# Stepwise Redesign of an Antibody Fv Against a STAS Domain-Containing Protein

The target is a STAS domain-containing protein from Nitrospirota.

Target sequence: MEETPITSMIPEASILRPLGDLTIFEAAQFHADLLALHQQEGPLHIDLREVTCMDSSCVQLMVAATRSGRVTVQGYSSRIRDKFEQIGFAQFLPTQES

Starting antibody Fv, heavy chain (HC) and light chain (LC), each numbered sequentially: VH: QVQLQQSGPELVRPGVSVKISCKGSGYTFTRHLMHWVKQSHAESLEWIGVINPGLGETNYNQKFKDKATMTVDISSSTAYLELARLTSEDSAIYYCARKEAMINALGYWGQGTLVTVSS VL: DIVMTQTPKFLLVSAGDKVTITCKASQSVSIGLTWYQQKPGQSPKLLIYYASDRYTGVPDRFTGSGYGTDFTFTISTVQAEDLAVYFCQQGLSRPWTFGGGTKVEIK

A model of the two together, with the target as the first chain:
Amino acid sequence: MEETPITSMIPEASILRPLGDLTIFEAAQFHADLLALHQQEGPLHIDLREVTCMDSSCVQLMVAATRSGRVTVQGYSSRIRDKFEQIGFAQFLPTQES
Amino acid sequence: QVQLQQSGPELVRPGVSVKISCKGSGYTFTRHLMHWVKQSHAESLEWIGVINPGLGETNYNQKFKDKATMTVDISSSTAYLELARLTSEDSAIYYCARKEAMINALGYWGQGTLVTVSS
Amino acid sequence: DIVMTQTPKFLLVSAGDKVTITCKASQSVSIGLTWYQQKPGQSPKLLIYYASDRYTGVPDRFTGSGYGTDFTFTISTVQAEDLAVYFCQQGLSRPWTFGGGTKVEIK
């Protein structure tokens, strides 16, 4: 029995990169983007490095998206980390090297 | 397929108002922000603002806050731009535009609506 | 408002030439820079987003680079169909702002 190397069959990663504010104003658009992300094959990532502020509605959307186990958060600012800590969701952000 | 169909050209006198329509099809209208852009001439694009169709909330470029009013009609999937007290400086092409999914850029543009203000 | 200064304003080139357009932001926009093409009589068309990412269906001759305040757009081998005005646009901070455009004409 021959095993095909699993790494040669992994689809390209898909990355969602929001820019600027993620507030209740953007929430419907952000939700639509998260749904589109989950339709992709392969590794799924969210990169928050260019997000300037985030309210609890969009934090909750992001957290819900990560519960699938398919999505990894790649990066974030200290302001976003502080917001997640403030509302009790810091565990959903990966540790960044300083 | 996402399409944005705008109303036809307007020829109006100074001092009146005009209301431009932009009908969105091929997507869930209330889940995507709608932007408006003015083109005064071939090398001049200006962002007018953005409307959240689900909430009806708007964010205007300060330059246009007293000139432009953005509204939506959810039942017809149509966004509107009203321009008040028109002058010759308002003569331009006006575009509606919508963000591409997962990409923070305007991938879908209406065909544009020419507004001509004649004296 | 973030002012986007785009240079040059005009280019007259031959088919096969390399075109280089620069865009400078008055303050950092990080990767939040987009390039559009507008052919005569048409709406703007998205070419490059996030400073360097090519939109679907955009030929490889169109490239973008940069970060922060200094951005470059290149057409490696210009073709007759590339006659257009090209705009940069920042989308990080509201109000969104455009560069003044670069008109590219082919001899």
């Amino acid at each position: 029995m021959e095993e095909t190397p699993i790494t040669s069959m992994i689809p390209e990663a898909s990355i969602l990169r929001p820019l600027g504010d993620l507030t209740i104003f953007e929430a419907a658009q952000f939700h639509a983007d998260l749904l589109a992300l989950h339709q992709q094959e392969g590794p799924l990532h969210i990169d928050l490095r260019e997000v300037t502020c985030m309210d609890s509605s969009c934090v909750q959307l992001m957290v819900a998206a990560t519960r699938s186990g398919r999505v990894t958060v790649q990066g974030y600012s200290s302001r976003i980390r502080d917001k997640f800590e403030q509302i009790g969701f810091a565990q959903f952000l990966p540790t960044q090297e300083s | 397929q996402v399409q944005l169909q705008q109303s036809g050209p307007e020829l109006v006198r100074p001092g009146v108002s005009v209301k431009i329509s932009c009908k969105g099809s091929g997507y869930t209208f209330t889940r995507h922000l709608m932007h408006w852009v003015k083109q005064s001439h071939a090398e001049s694009l200006e962002w007018i603002g953005v409307i959240n169709p689900g909430l009806g909330e708007t964010n205007y470029n300060q330059k246009f806050k007293d000139k432009a009013t953005m509204t939506v009609d959810i039942s017809s999937s149509t966004a509107y731009l009203e321009l008040a007290r028109l002058t010759s400086e308002d003569s331009a092409i006006y575009y509606c535009a919508r963000k591409e999914a997962m990409i923070n850029a305007l991938g879908y543009w209406g065909q544009g609506t020419l507004v001509t203000v004649s004296s | 408002d973030i002012v986007m200064t785009q240079t040059p304003k005009f280019l007259l080139v031959s088919a096969g030439d390399k075109v280089t357009i620069t865009c400078k932001a008055s303050q950092s926009v990080s990767i939040g820079l987009t390039w559009y093409q507008q052919k005569p009589g048409q709406s703007p068309k998205l070419l490059i987003y996030y400073a360097s990412d090519r939109y679907t269906g955009v030929p490889d001759r169109f490239t973008g680079s940069g970060y922060g305040t200094d951005f470059t757009f290149t057409i490696s081998t210009v073709q007759a169909e590339d006659l257009a005005v090209y705009f940069c646009q920042q989308g990080l901070s509201r109000p969104w702002t455009f560069g003044g455009g670069t008109k590219v004409e082919i001899k």

Every structure and every judgment of binding below is a computer prediction, and no experiment stands behind any of them.

**Step 1.** The single replacement was HC Thr58→Tyr, in CDR-H2. It gave a poorer predicted binder than the starting design, which remained the reference. Thr58 had only grazed the target's Phe25, and Tyr58 made no lasting contact at all. Nearby, HC Asn52 lost its side-chain hydrogen bond to the backbone of Phe25, while LC Ile31 gained packing against Leu19. A plausible reading is that the bulkier tyrosine was poorly accommodated at this edge of the interface.

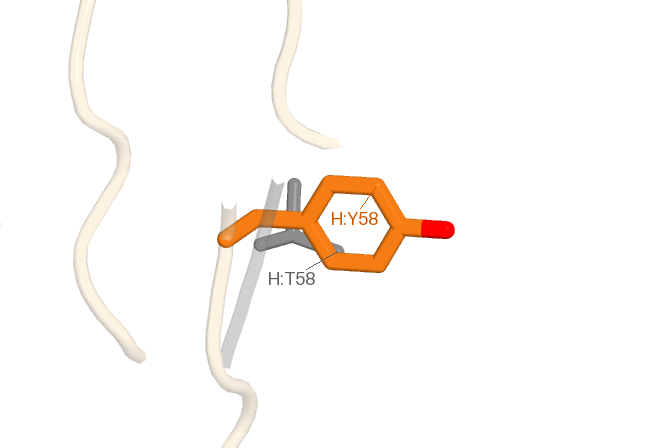
Close-up of HC Thr58→Tyr, with the old side chain in gray and the new one in orange; no target residue, which would be blue, is close enough to be drawn. Dashes in these pictures mark polar contacts in a single prediction; the discussion ignores those that don't recur across predictions.

**Step 2.** HC Ile51→Tyr, also in CDR-H2, was tried alone on the same reference. The calculation disfavored it, so Ile51 was kept. The isoleucine had touched Phe25 only lightly, and the tyrosine found no stable partner on the target. Two contacts appeared elsewhere: HC Leu55 packed against Ala28, and LC Leu92 against Leu19. Since the listed contacts rose rather than fell, they do not explain the result.

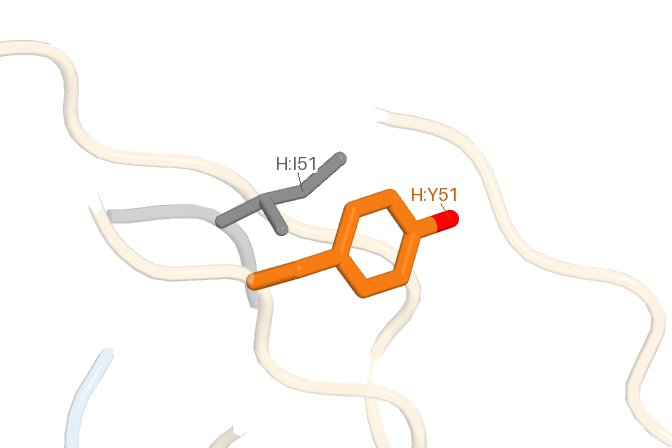
Close-up of HC Ile51→Tyr; no target residue is close enough to be drawn.

**Step 3.** Four replacements were made together: HC Thr58→Ile, HC Ala101→Gly, LC Ser30→Leu and LC Arg94→Leu. The combination was a far poorer predicted binder, and none of it was carried forward. In the reference, LC Ser30 hydrogen-bonded to Glu50, and LC Arg94 formed a salt bridge with Glu26 while packing against Phe25. HC Thr58 and Ala101 had only slight contact, with Phe25 and Asp33 respectively. The model could not place the new complex reliably, so its contacts cannot be read. Leucine can neither hydrogen-bond through its side chain nor pair with an acid, which may have contributed, but the four changes cannot be separated.

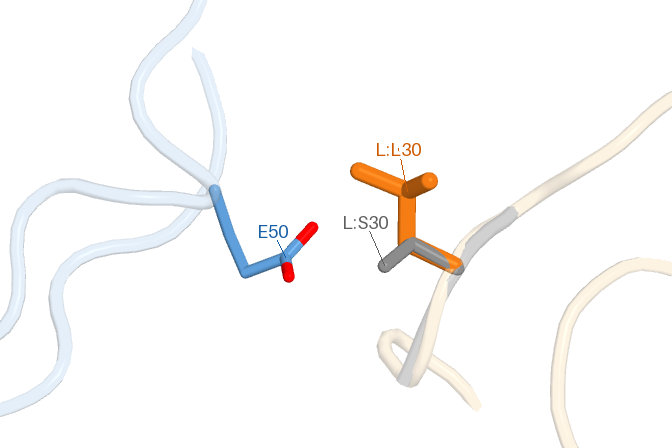
Close-up of LC Ser30→Leu, laid onto the earlier design's pose, with the target's Glu50.

**Step 4.** Next came HC Arg31→Lys, HC Glu57→Ser, HC Met102→Arg and LC Gly91→Ser. This set, too, was strongly disfavored by the calculation, and the starting design stayed the reference. Arg31 had shared a backbone-to-backbone hydrogen bond with Gln29 and packed against Ala32, and Glu57 had lain against Phe25. Met102, in CDR-H3, had packed against Leu16, Ala36 and Leu37, with its backbone hydrogen-bonded to Asp33. LC Gly91 had merely brushed Leu19. No trustworthy pose came out of the modelling, so the contacts offer no explanation and no single replacement can be blamed.

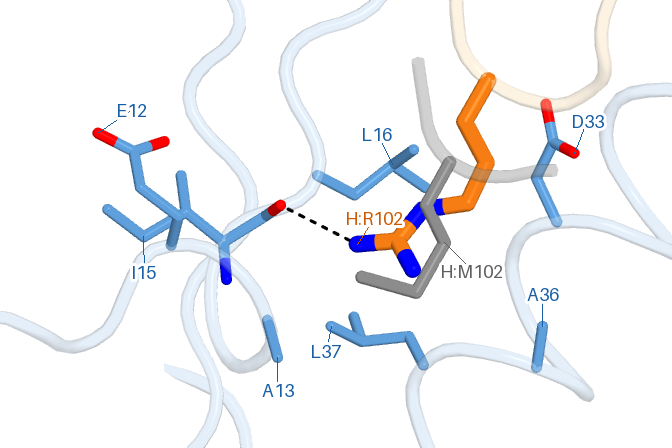
Close-up of HC Met102→Arg, with target residues Glu12, Ala13, Ile15, Leu16, Asp33, Ala36 and Leu37.

**Step 5.** The replacements were HC Glu57→Gln, HC Met102→Ile, LC Ile31→Leu and LC Leu92→Phe. Together they made a poorer predicted binder, and the reference did not change. Ile102 kept all of methionine's contacts and added Ala13. LC Leu31 still packed against Glu50, and LC Phe92 settled on Leu19 and Gly20. LC Tyr49 reached Glu12, and LC Tyr67 both packed against and hydrogen-bonded to Glu50. The losses gathered around Phe25: Gln57 no longer held it, HC Val50 no longer packed there, and Asn52 lost its hydrogen bond to the Phe25 backbone. That weaker hold on Phe25 may have outweighed the light-chain gains.

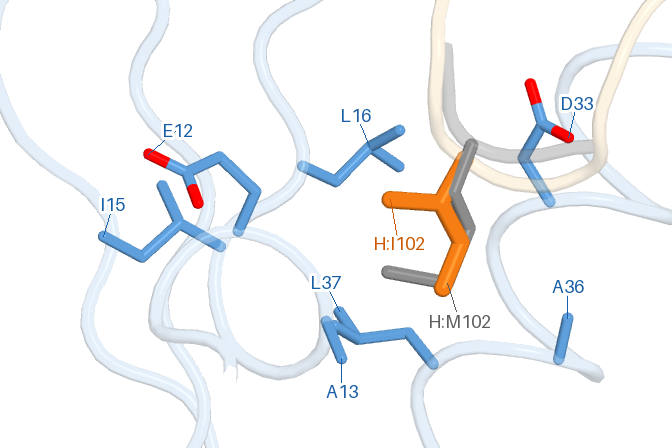
Close-up of HC Met102→Ile, with target residues Glu12, Ala13, Ile15, Leu16, Asp33, Ala36 and Leu37.

**Step 6.** Four heavy-chain replacements were combined: Arg31→Leu, Lys99→Arg, Met102→Arg and Asn104→Gln. The result was a better predicted binder, and all four were carried forward in a new reference. Leu31 kept both the backbone hydrogen bond with Gln29 and the packing against Ala32. Arg99 preserved lysine's salt bridge with Asp33 and added a hydrogen bond to Gln29. Arg102 retained methionine's contacts and gained a salt bridge with Glu12, along with side-chain hydrogen bonds to the backbone of Glu12 and Ile15. Gln104 still packed against Leu19, and LC Tyr49 now hydrogen-bonded to Glu12. The likeliest reason is the positive charge placed beside acidic Glu12, although the credit belongs to the set. Arg102 had also been present in step 4, so it does not guarantee a good result in every combination.

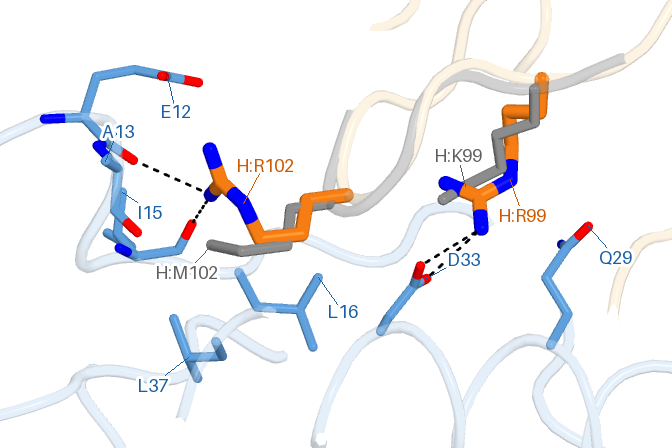
Close-up of HC Met102→Arg and Lys99→Arg, with target residues Glu12, Ala13, Ile15, Leu16, Gln29, Asp33 and Leu37.

**Step 7.** On the new reference, HC Asn52→Gln, Glu57→Asp, Ala101→Gln and Arg102→Val were tried together. The calculation saw essentially no difference, and the reference was retained. Gln52 still packed against Phe25 but lost asparagine's hydrogen bond to its backbone. Asp57 went on touching Phe25, and Gln101 gained packing against Ala36. Val102 kept only Leu16 and the backbone hydrogen bond to Asp33. Uncharged valine cannot pair with Glu12, and the hydrogen bonds from Arg99 to Gln29 and from LC Tyr49 to Glu12 vanished as well. Why so many losses cost so little is not clear from the contacts.

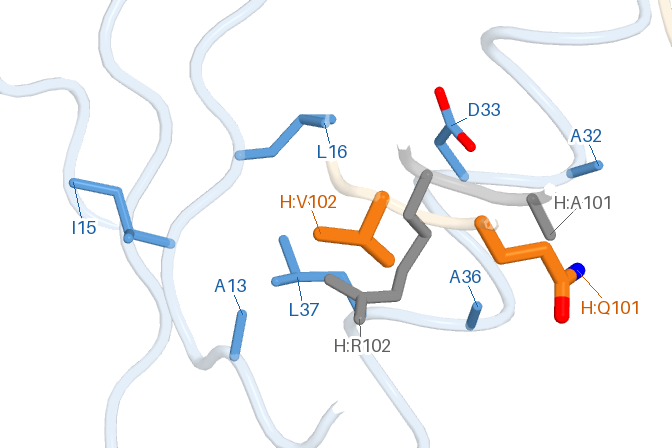
Close-up of HC Arg102→Val and Ala101→Gln, with target residues Ala13, Ile15, Leu16, Ala32, Asp33, Ala36 and Leu37.

**Step 8.** This step joined HC Val50→Phe, Asn52→Val, Arg102→Asn and Gln104→Met. It was a far poorer predicted binder, leaving the reference as before. Phe50 only skimmed Gln29 where valine had packed against Phe25, and Val52 moved to Ala28. Asn102 kept a single hydrogen bond, to the Glu12 backbone, while Met104 still packed against Leu19. HC Leu31 lost its backbone bond with Gln29, Leu33 lost Phe25, and Leu55 lost Ile24. New contacts, HC Leu31 with Leu35 and LC Asp53 in a salt bridge with Arg17, did not compensate. One probable factor is lost polar pairing, since valine's side chain cannot hydrogen-bond and asparagine carries no charge to offer Glu12.

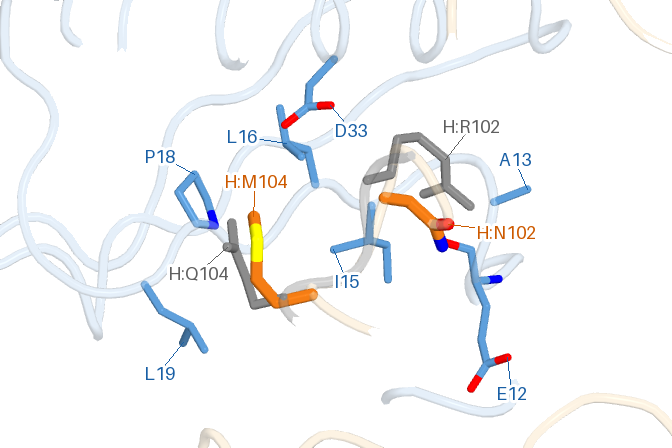
Close-up of HC Arg102→Asn and Gln104→Met, with target residues Glu12, Ala13, Ile15, Leu16, Pro18, Leu19 and Asp33.

**Step 9.** LC Gly91→Ile, in CDR-L3, was made alone. It was neither favored nor disfavored to any real degree, and Gly91 stayed in the reference. Glycine had just touched Leu19, whereas isoleucine packed firmly against it, as expected of two apolar side chains. At the same time LC Arg94 lost its packing against Phe25. The gain and the loss may roughly have cancelled.

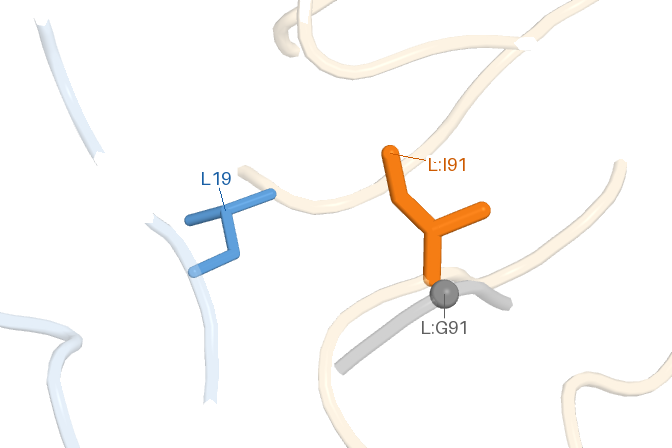
Close-up of LC Gly91→Ile, with the target's Leu19.

**Step 10.** The replacements were HC Asn59→Val, HC Arg102→Phe, LC Ile31→Lys and LC Arg94→Val. The calculation strongly disfavored them, and the reference stood. Val59 grazed Phe25 just as asparagine had. Phe102 kept arginine's packing and the backbone hydrogen bond to Asp33, but lost the links to Glu12 and Ile15. LC Lys31 packed against Leu19, and LC Val94 kept Phe25 but not the salt bridge with Glu26. The whole pose shifted: HC Leu31 and Leu33 lost their backbone hydrogen bonds to Gln29, and Leu33 traded Phe25 for Ala28 and Ala32, while Leu55 moved onto His31. Two salt bridges, to Glu12 and Glu26, went with the two arginines, a likely part of the cause.

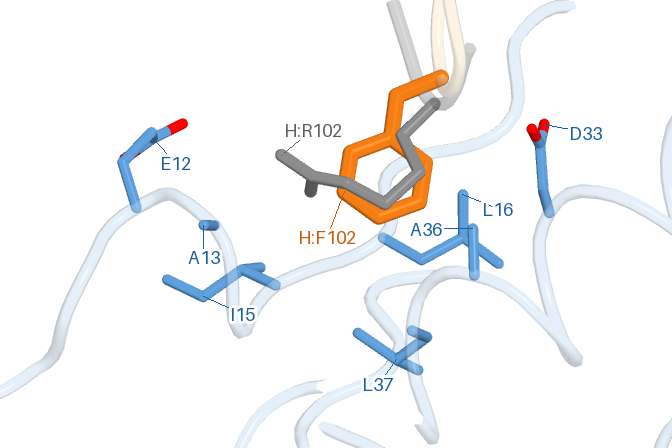
Close-up of HC Arg102→Phe, with target residues Glu12, Ala13, Ile15, Leu16, Asp33, Ala36 and Leu37.

**Step 11.** HC Asn52→Phe, HC Glu57→Met, HC Arg102→Asn and LC Asp53→Ala were introduced together. They produced a far poorer predicted binder, and none was kept. In the reference, Asn52 hydrogen-bonded to the Phe25 backbone, Glu57 lay on Phe25, and Arg102 engaged Glu12. LC Asp53 sat near Glu12, a pairing of like charges that alanine would remove. The new complex could not be modelled with confidence, so any benefit from that removal is hidden. Phenylalanine's side chain cannot replace asparagine's hydrogen bond, which may be part of the reason.

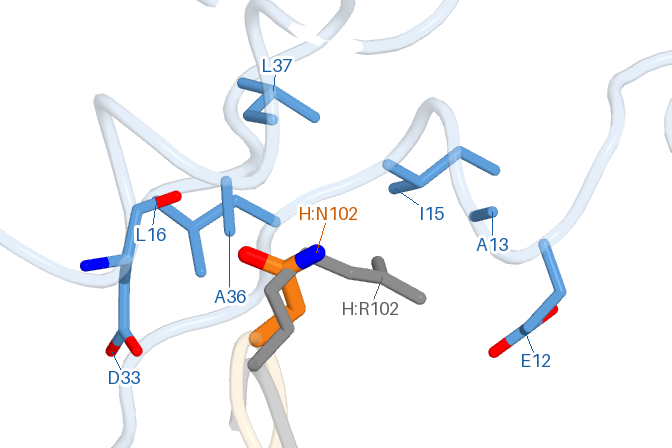
Close-up of HC Arg102→Asn, with target residues Glu12, Ala13, Ile15, Leu16, Asp33, Ala36 and Leu37.

**Step 12.** HC Ile51→Phe, HC Glu57→Leu, LC Ile31→Val and LC Arg94→Ser were tested next. Again the prediction was far poorer, and the reference was unchanged. Ile51 had only light contact with Phe25, and LC Ile31 had similarly light contact with Arg17, Leu19 and Glu50. Glu57 packed against Phe25, while LC Arg94 did the same and also bridged to Glu26. The modelled pose was too uncertain to interpret. Neutral serine cannot form a salt bridge with Glu26, a possible contributor among four changes.

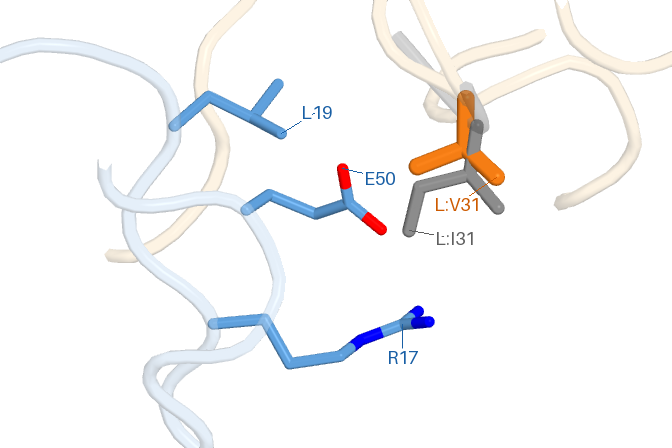
Close-up of LC Ile31→Val, with target residues Arg17, Leu19 and Glu50.

**Step 13.** HC Arg99→Tyr, in CDR-H3, was the only replacement. By itself it made a far poorer predicted binder, so Arg99 was retained. The arginine had packed against and hydrogen-bonded to Gln29 while forming a salt bridge with Asp33. With tyrosine, the model no longer settled on a dependable pose. The natural inference is that Asp33 needs a positively charged partner, which tyrosine cannot supply.

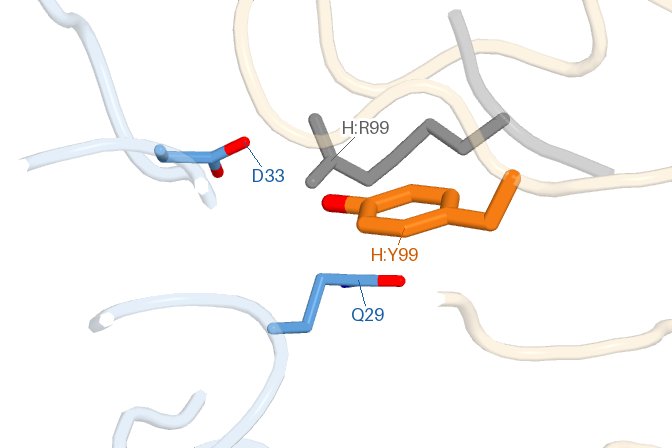
Close-up of HC Arg99→Tyr, laid onto the earlier design's pose, with target residues Gln29 and Asp33.

**Step 14.** Four replacements followed: HC Leu33→Ala, HC Arg99→Lys, LC Tyr49→Lys and LC Tyr50→Arg. The set was heavily disfavored, and the reference held. Leu33 had packed against Phe25 and Gln29, with a backbone hydrogen bond to Gln29. LC Tyr49 had hydrogen-bonded to Glu12, and LC Tyr50 had packed against Arg17 and Leu19 while its side chain hydrogen-bonded to the Arg17 backbone. None of the new contacts could be modelled reliably. Arginine at LC 50 would bring a positive charge toward the target's own Arg17, a plausible but unisolated penalty.

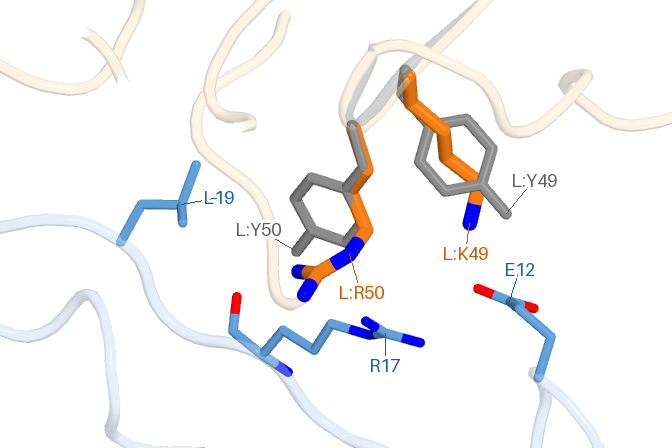
Close-up of LC Tyr50→Arg and Tyr49→Lys, laid onto the earlier design's pose, with target residues Glu12, Arg17 and Leu19.

**Step 15.** The combination here was HC Leu31→Gly, HC Leu33→Ile, LC Tyr49→Phe and LC Leu92→Phe. It was a far poorer predicted binder, and the reference was not altered. Gly31 only skimmed Ala28, Gln29 and Ala32, without leucine's backbone hydrogen bond to Gln29. Ile33 kept its packing against Phe25 and Gln29 but lost its own backbone hydrogen bond. LC Phe49, lacking tyrosine's hydroxyl, could no longer hydrogen-bond to Glu12, and LC Phe92 packed against Glu50 and Thr52. HC Arg99 lost its hydrogen bond to Gln29, and Arg102 lost both its links to Glu12. This broad loss of polar contacts probably explains the drop, though not which change began it.

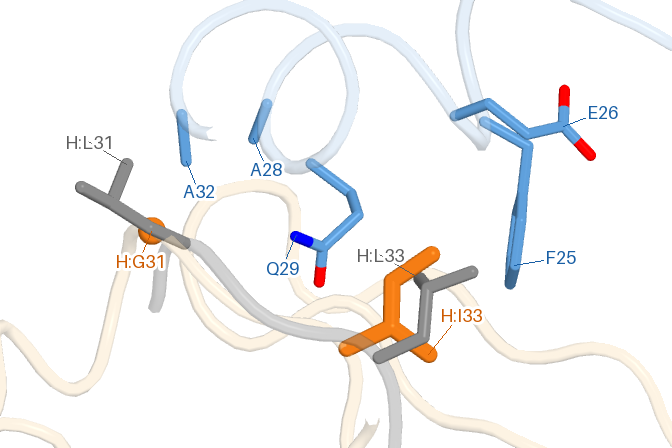
Close-up of HC Leu33→Ile and Leu31→Gly, with target residues Phe25, Glu26, Ala28, Gln29 and Ala32.

**Step 16.** HC Glu57→Ala, in CDR-H2, was made alone. The calculation favored it, and Ala57 was carried forward in a new reference. Both side chains packed against Phe25, and the one listed loss was LC Arg94's packing against that same residue. The contacts therefore do not show the gain directly. A reasonable inference is that glutamate's charge had no partner beside an aromatic ring, whereas small, apolar alanine suits that setting.

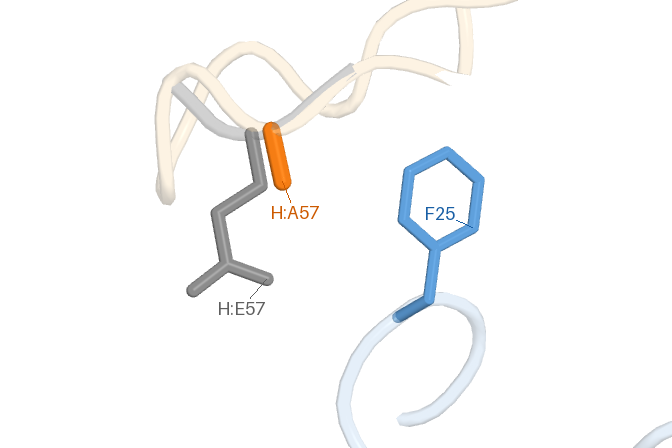
Close-up of HC Glu57→Ala, with the target's Phe25.

**Step 17.** On this reference, HC Thr30→Gly, HC Leu33→Phe, HC Arg99→Gln and LC Arg94→Phe were combined. The outcome was a far poorer predicted binder, and all four were dropped. Thr30 had only brushed Ala28, but Leu33 packed against Phe25 and Gln29 and hydrogen-bonded to Gln29 through its backbone. HC Arg99 and LC Arg94 held salt bridges with Asp33 and Glu26. The model gave no dependable pose for the variant. Neither glutamine nor phenylalanine carries a charge, so losing both salt bridges is a likely contributor.

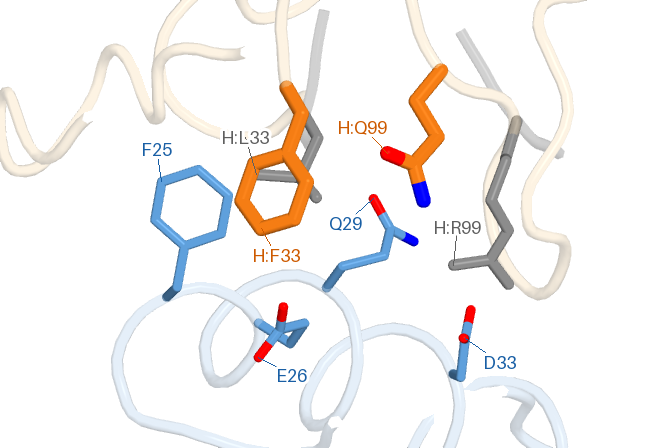
Close-up of HC Leu33→Phe and Arg99→Gln, with target residues Phe25, Glu26, Gln29 and Asp33.

The best predicted design was thus the reference set in step 16: the starting antibody with HC Arg31→Leu, Glu57→Ala, Lys99→Arg, Met102→Arg and Asn104→Gln. It is a far better predicted binder than the start, though its modelled interface earns only moderate confidence.

Final design, HC and LC: VH: QVQLQQSGPELVRPGVSVKISCKGSGYTFTLHLMHWVKQSHAESLEWIGVINPGLGATNYNQKFKDKATMTVDISSSTAYLELARLTSEDSAIYYCARREARIQALGYWGQGTLVTVSS VL: DIVMTQTPKFLLVSAGDKVTITCKASQSVSIGLTWYQQKPGQSPKLLIYYASDRYTGVPDRFTGSGYGTDFTFTISTVQAEDLAVYFCQQGLSRPWTFGGGTKVEIK

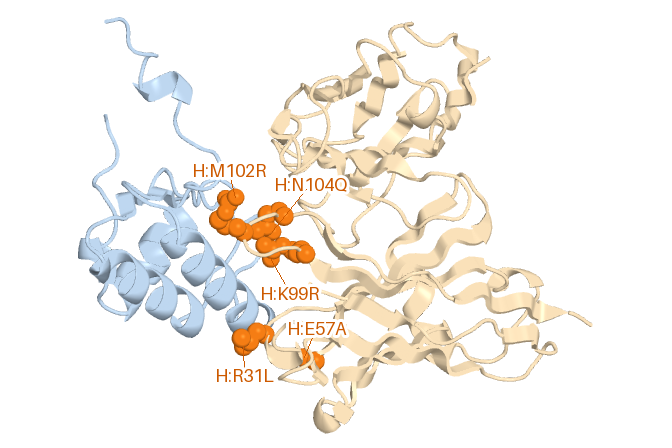
The whole final complex, with the target in pale blue, the binder in pale orange, and the side chains that differ from the start as orange spheres.

**What this target wants from a binder**

The predictions favor positive charge opposite the target's acidic residues. The clearest case is HC 99, which faces Asp33: the best designs carried arginine there, and tyrosine alone was enough to spoil the prediction. LC Arg94, facing Glu26, also looks worth keeping, because leucine, valine, serine and phenylalanine all appeared in far poorer designs, though never alone. At HC 102, arginine belonged to the improved set and can reach Glu12 and the neighboring backbone. Its value remains less certain, since it also appeared in a failed set and valine there, among other changes, cost nothing overall.

Around Phe25, the predictions favor a compact, mostly apolar surface. Alanine at HC 57 is the one gain isolated to a single replacement. Leucine at HC 33 and asparagine at HC 52, which hydrogen-bonds to the Phe25 backbone, are sensible to retain, although their substitutes were only tested in mixtures. Tyrosine is best avoided at HC 51 and HC 58, where it did harm on its own.

Elsewhere, leucine at HC 31 fits beside Ala32, and LC Tyr50 serves Arg17 and Leu19. LC Ser30 offers Glu50 a hydrogen bond, while LC 91 tolerates isoleucine without clear benefit. LC Asp53 still lies near Glu12, and whether removing that like charge would help remains an open question.